The target was a GTP-binding protein from Cyanophyceae.

Target sequence: MQTLSKKICLVGDYAVGKTSLIRRFVDRQFSDRYLSTIGVKISRKIVPVPLPDPSLDRASERPEPMELQLLIWDVEGQTKFQRIAPSYLQGSSGAIVVADATRPDTVSHLRDHANLVRSVSPTSVVILAINKVDLMDESHKHHLQLQVETLLAGVTYSLYWTSAKSGSNVDEIFSELALSMVQPAISRGR

Starting minibinder sequence: MILAELAAMSREEFREMLRELRAFERYFVRTYRELGAPEDETDLQVRQYRQNMRRLIRDYRRLH

Every structure and every effect on binding described here was computed rather than measured.

The first candidate, Y32D, was predicted to destabilize the complex severely. Binder Tyr32, in helix 2, had rested against target Ile42, Leu71 and Trp73 and hydrogen-bonded to Trp73. With aspartate, the binder could not be placed reliably. A short, charged side chain probably suited this hydrophobic patch poorly.

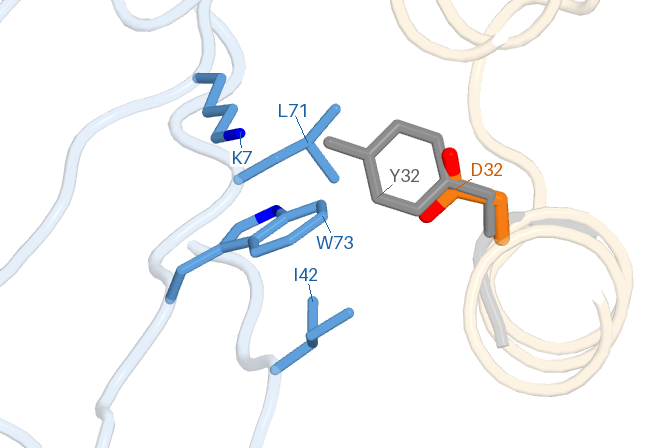
Y32D laid onto the earlier pose, with the old side chain gray, the new one orange, and target Lys7, Ile42, Leu71 and Trp73 blue. The close-ups each come from a single predicted structure, whose polar contacts are dashed; the discussion ignores those that don't recur across predictions.

E13K left predicted stability essentially unchanged. Neither glutamate nor lysine at this helix 2 position kept a steady contact with the target, which may be why the charge reversal was tolerated. The starting design remained the running best.

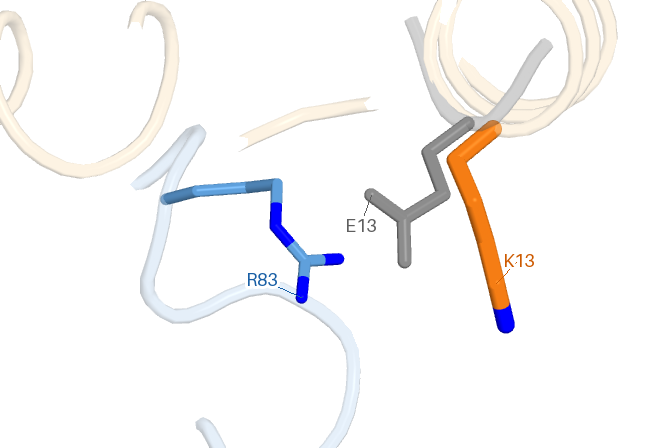
The E13K swap, shown with target Arg83.

Q48L, in helix 3, was predicted to stabilize the complex and became the running best. Both side chains only grazed target Gln90 and Gly91. Nearby, binder Gln45 gained packing against Gly91, while binder Leu35 lost its contact with target Ile42. These small changes did not clearly explain the gain.

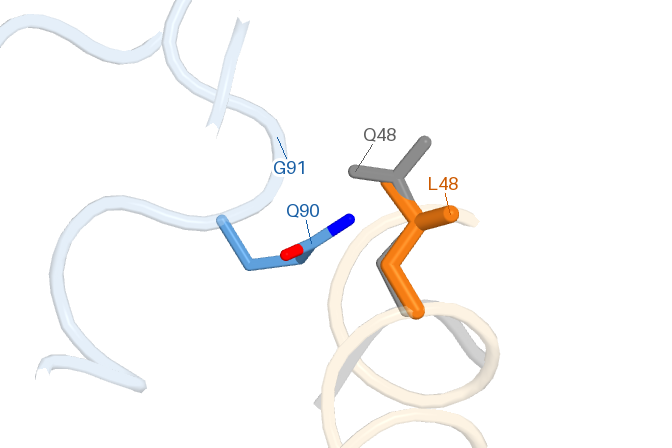
The Q48L swap beside target Gln90 and Gly91.

With Y27L, the complex was predicted to be destabilized, and the swap was dropped. Binder Tyr27, in helix 2, had packed against target Ile42 and hydrogen-bonded to its backbone. Leucine touched target Leu35 instead. Its side chain cannot form a hydrogen bond, which likely contributed to the loss.

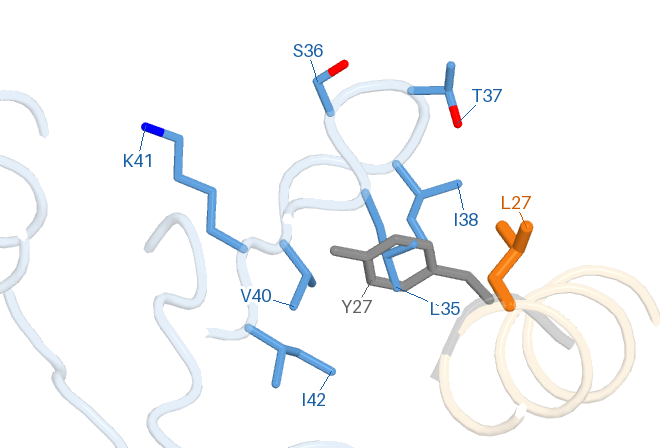
The Y27L swap among target residues including Leu35, Val40 and Ile42.

E16D made no appreciable difference to predicted stability and was not kept. Binder Glu16, in helix 2, had formed a salt bridge with target Lys80, whereas the shorter aspartate held no lasting contact. That ion pair apparently contributed little.

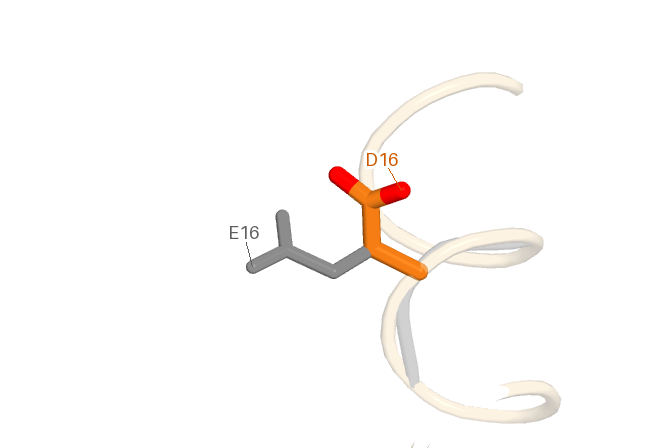
The E16D swap, with the old binder laid onto the new pose.

A candidate combining I2F and L21H was predicted to be about as stable as the running best, and neither swap was retained. In the binder's N-terminal loop, Ile2 had contacted target Pro86, while Phe2 lay against target Arg83 and Ile84. In helix 2, Leu21 had brushed target Ser87, and His21 brushed both Ser87 and target Ile38. The swaps may each have been neutral, or may have offset one another.

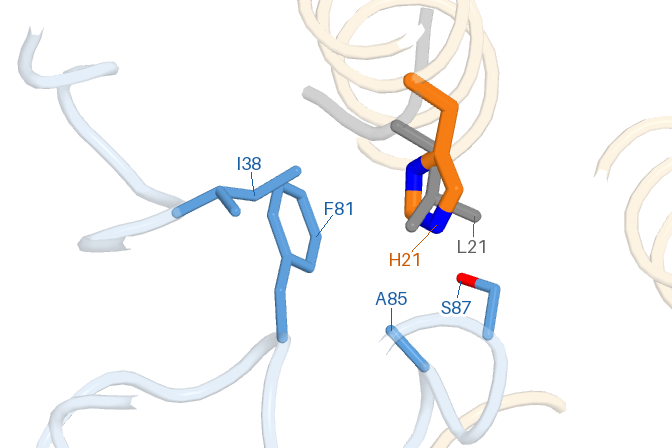
The L21H swap with target Ile38, Phe81, Ala85 and Ser87.

Y32F was predicted to destabilize the complex greatly and was discarded. Binder Tyr32 had packed against target Leu71 and Trp73, and phenylalanine gave no dependable pose. Because this swap removed only the hydroxyl, it suggested that the hydrogen bond to Trp73 mattered. Together with Y32D, it pointed to a need for both the ring and its polar tip.

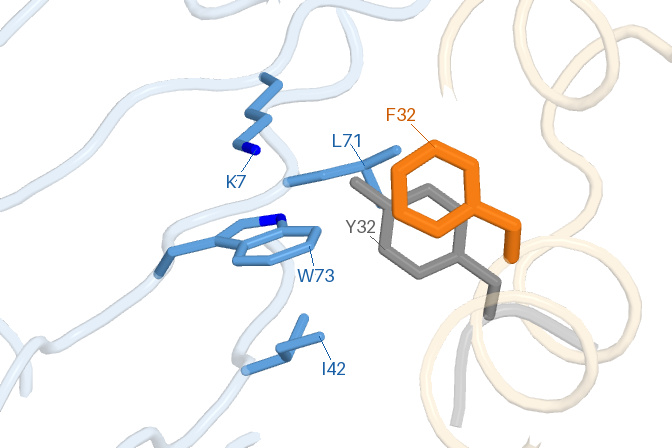
The Y32F swap beside target Lys7, Ile42, Leu71 and Trp73.

For Q45F, the prediction was strong destabilization, so the running best stood. Binder Gln45, in helix 3, had sat against target Lys7 and Gly91 and hydrogen-bonded to the Gly91 backbone. No convincing binding arrangement emerged with phenylalanine, plausibly because a bulky ring could not replace the amide at this polar site.

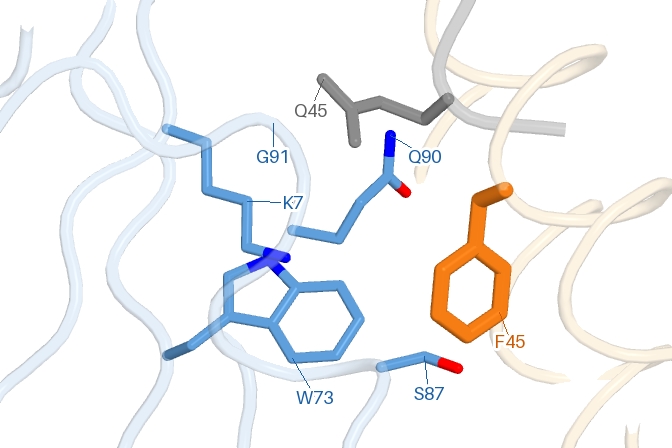
The Q45F swap with target Lys7, Trp73, Ser87, Gln90 and Gly91.

L35K was predicted to destabilize the complex sharply and was set aside. Binder Leu35, in helix 2, had contacted target Phe30, Arg44 and Leu71, with a hydrogen bond from its backbone to Arg44. The lysine candidate's placement was uncertain. Repulsion between the new positive charge and Arg44 was one possible cause.

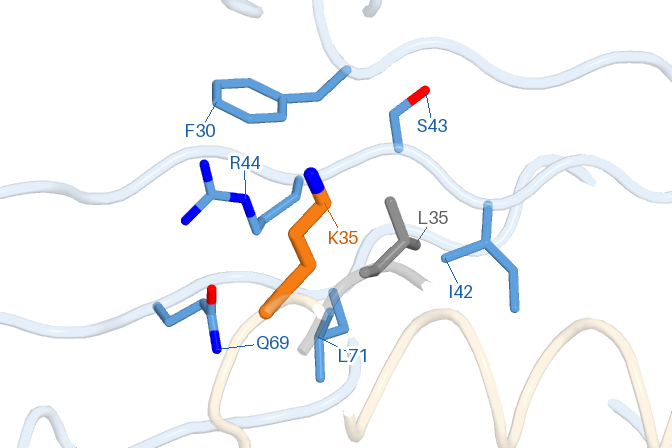
The L35K swap near target Phe30, Ile42, Arg44 and Leu71.

A37Y brought a large predicted destabilization and was not carried forward. Binder Ala37, in the loop between helices 2 and 3, had made only light contact with target Gln69 and Leu71. Tyrosine left the binder without a reliable pose, perhaps because there was little room for a ring.

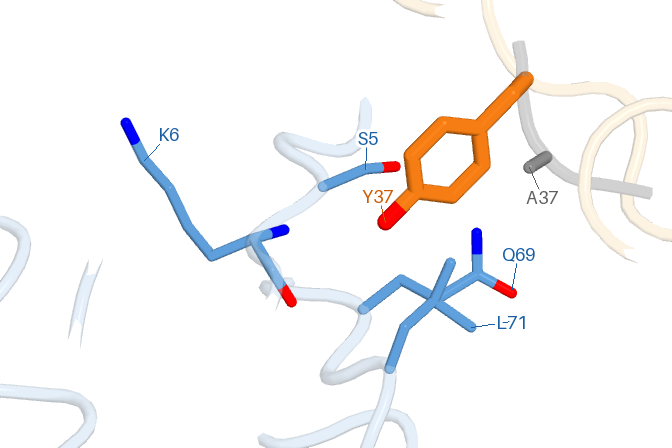
The A37Y swap beside target Ser5, Lys6, Gln69 and Leu71.

Together, Y49H and L56Y in helix 3 were predicted to stabilize the complex, and both entered the running best. Binder Tyr49 had packed against target Ser87, whereas His49 only skimmed target Tyr88. Binder Leu56 had scarcely reached Ser87, but Tyr56 hydrogen-bonded to it and leaned on target Ile84. Binder Gln45 also gained a hydrogen bond to target Lys7. Tyrosine's reach and hydroxyl may have helped, although neither swap was tested alone.

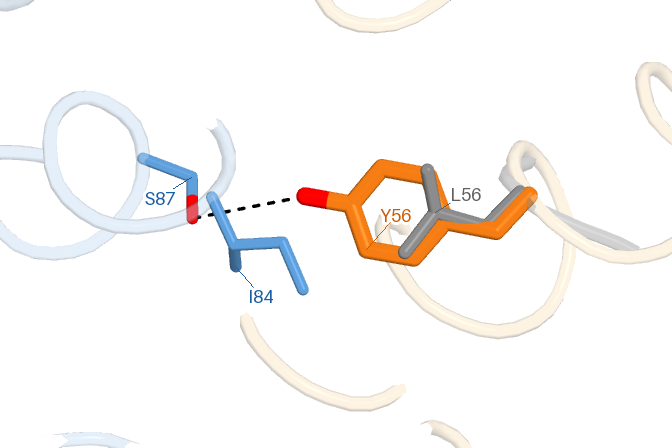
The L56Y swap with target Ile84 and Ser87, the old binder laid onto the new pose.

Pairing L35E with P38E left predicted stability about level, and the running best did not change. Binder Glu35 kept leucine's contact with target Phe30, gave up the one with target Leu71, and formed salt bridges with target Arg28 and Arg44. In the following loop, Glu38 touched target Leu4 where Pro38 had touched target Ser5. The arginines could explain why position 35 accepted glutamate but not lysine, though the second swap blurred that comparison.

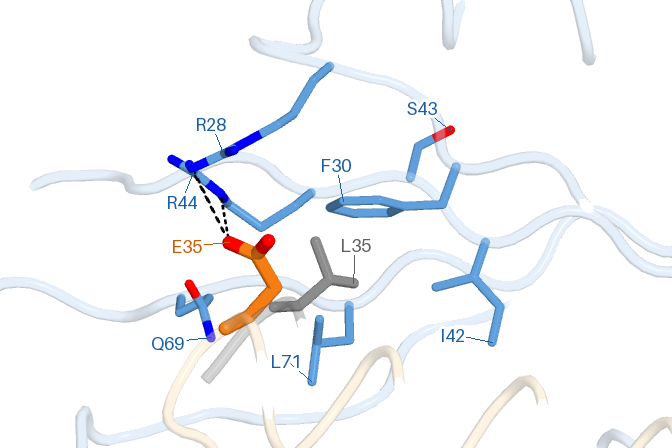
The L35E swap among target residues including Arg28, Phe30, Arg44 and Gln69.

Y27V was predicted to destabilize the complex and was dropped. Binder Tyr27 had lain against target Asp32, Tyr34 and Ile42 and hydrogen-bonded to the Ile42 backbone. Valine contacted only target Ile38, the binder shifted, and the salt bridge from binder Glu5 to target Arg83 disappeared. As with leucine, a shorter aliphatic side chain seemed unable to stand in for tyrosine.

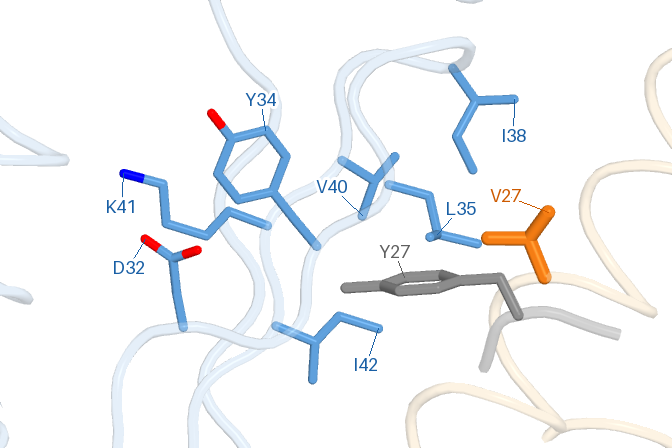
The Y27V swap near target Asp32, Tyr34, Ile38 and Ile42.

Q45F, tried on the updated running best, was predicted to destabilize the complex heavily and was again rejected. This time Phe45 was modelled against target Trp73 and Tyr88. However, glutamine's hydrogen bond to target Lys7 was gone, as was one between binder Asn52 and target Gln90. Aromatic packing apparently could not compensate for what the amide had provided.

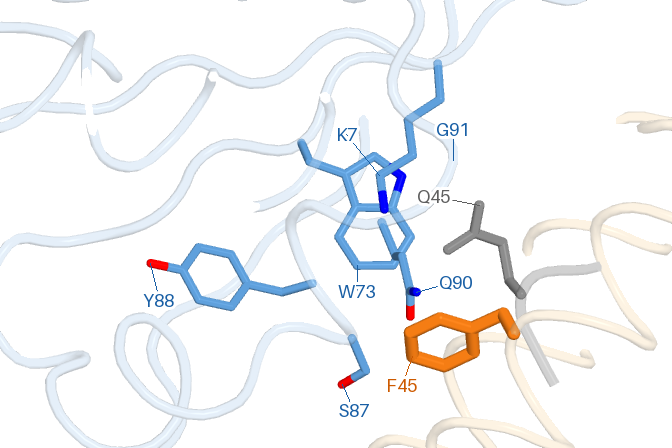
The Q45F swap among target residues including Lys7, Trp73, Tyr88 and Gln90.

The P38H candidate was predicted to stabilize the complex and took over as the running best. Binder Pro38 had rested on target Ser5, while His38 hydrogen-bonded to that residue through its own backbone. The binder also shifted, bringing its Met17 against target Arg83 and its Glu20 into a salt bridge with the same arginine, while contacts with target Lys80 and Phe81 were lost. Replacing proline frees a backbone NH, which may have helped. Glutamate would have done so too, yet brought no gain alongside L35E, so histidine itself or the new pose may also have mattered.

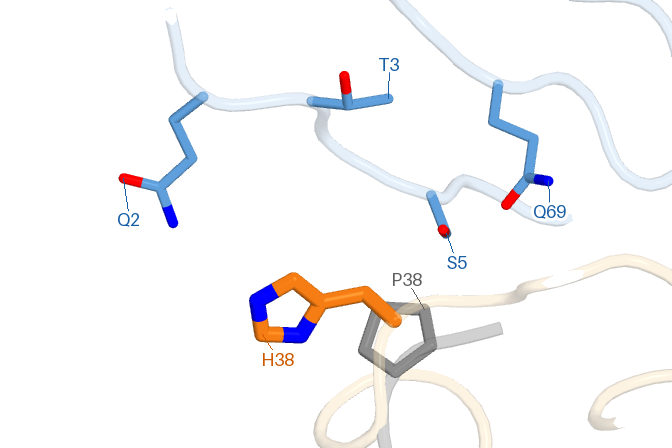
The P38H swap beside target Gln2, Thr3, Ser5 and Gln69.

N52T, in helix 3, was predicted to stabilize the complex and was kept. Binder Asn52 had packed against target Pro86 and hydrogen-bonded to target Ser87 and Gln90. Threonine retained only the Pro86 contact, and binder Gln45 lost its hydrogen bond to the backbone of target Gly91. The contacts did not account for the improvement.

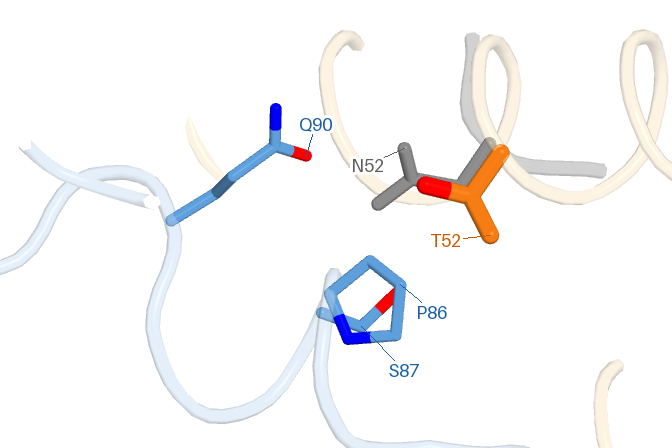
The N52T swap with target Pro86, Ser87 and Gln90.

The best design overall carried P38H, Q48L, Y49H, N52T and L56Y, and its complex was predicted to be far more stable than that of the starting design, with a confidently modelled interface.

Final minibinder sequence: MILAELAAMSREEFREMLRELRAFERYFVRTYRELGAHEDETDLQVRLHRQTMRRYIRDYRRLH

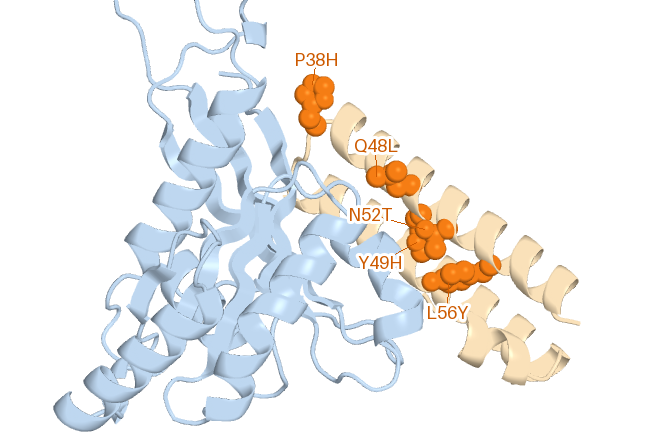
The whole final complex, with the target pale blue, the binder pale orange and the side chains that differ from the start as orange spheres.

The predictions favored a binder that covered the target's hydrophobic strand residues Val40, Ile42, Leu71 and Trp73 with helix 2, using Phe24, Tyr27, Phe28, Thr31, Tyr32 and Leu35. Positions 27 and 32 did best with tyrosine, which combined packing with hydrogen bonding, and position 45 did best with glutamine's amide near target Lys7. In the binder's connecting loop, the preference was for a small alanine at 37 and histidine at 38. Along helix 3, facing the target stretch from Arg83 to Gln90, the predictions favored Leu48, Thr52 and the His49 and Tyr56 pair.

The changes predicted to be worth avoiding were aliphatic residues at binder position 27, loss of the ring or hydroxyl at 32, a positive charge at 35 near the target's arginines, and bulky aromatics at 37 or 45.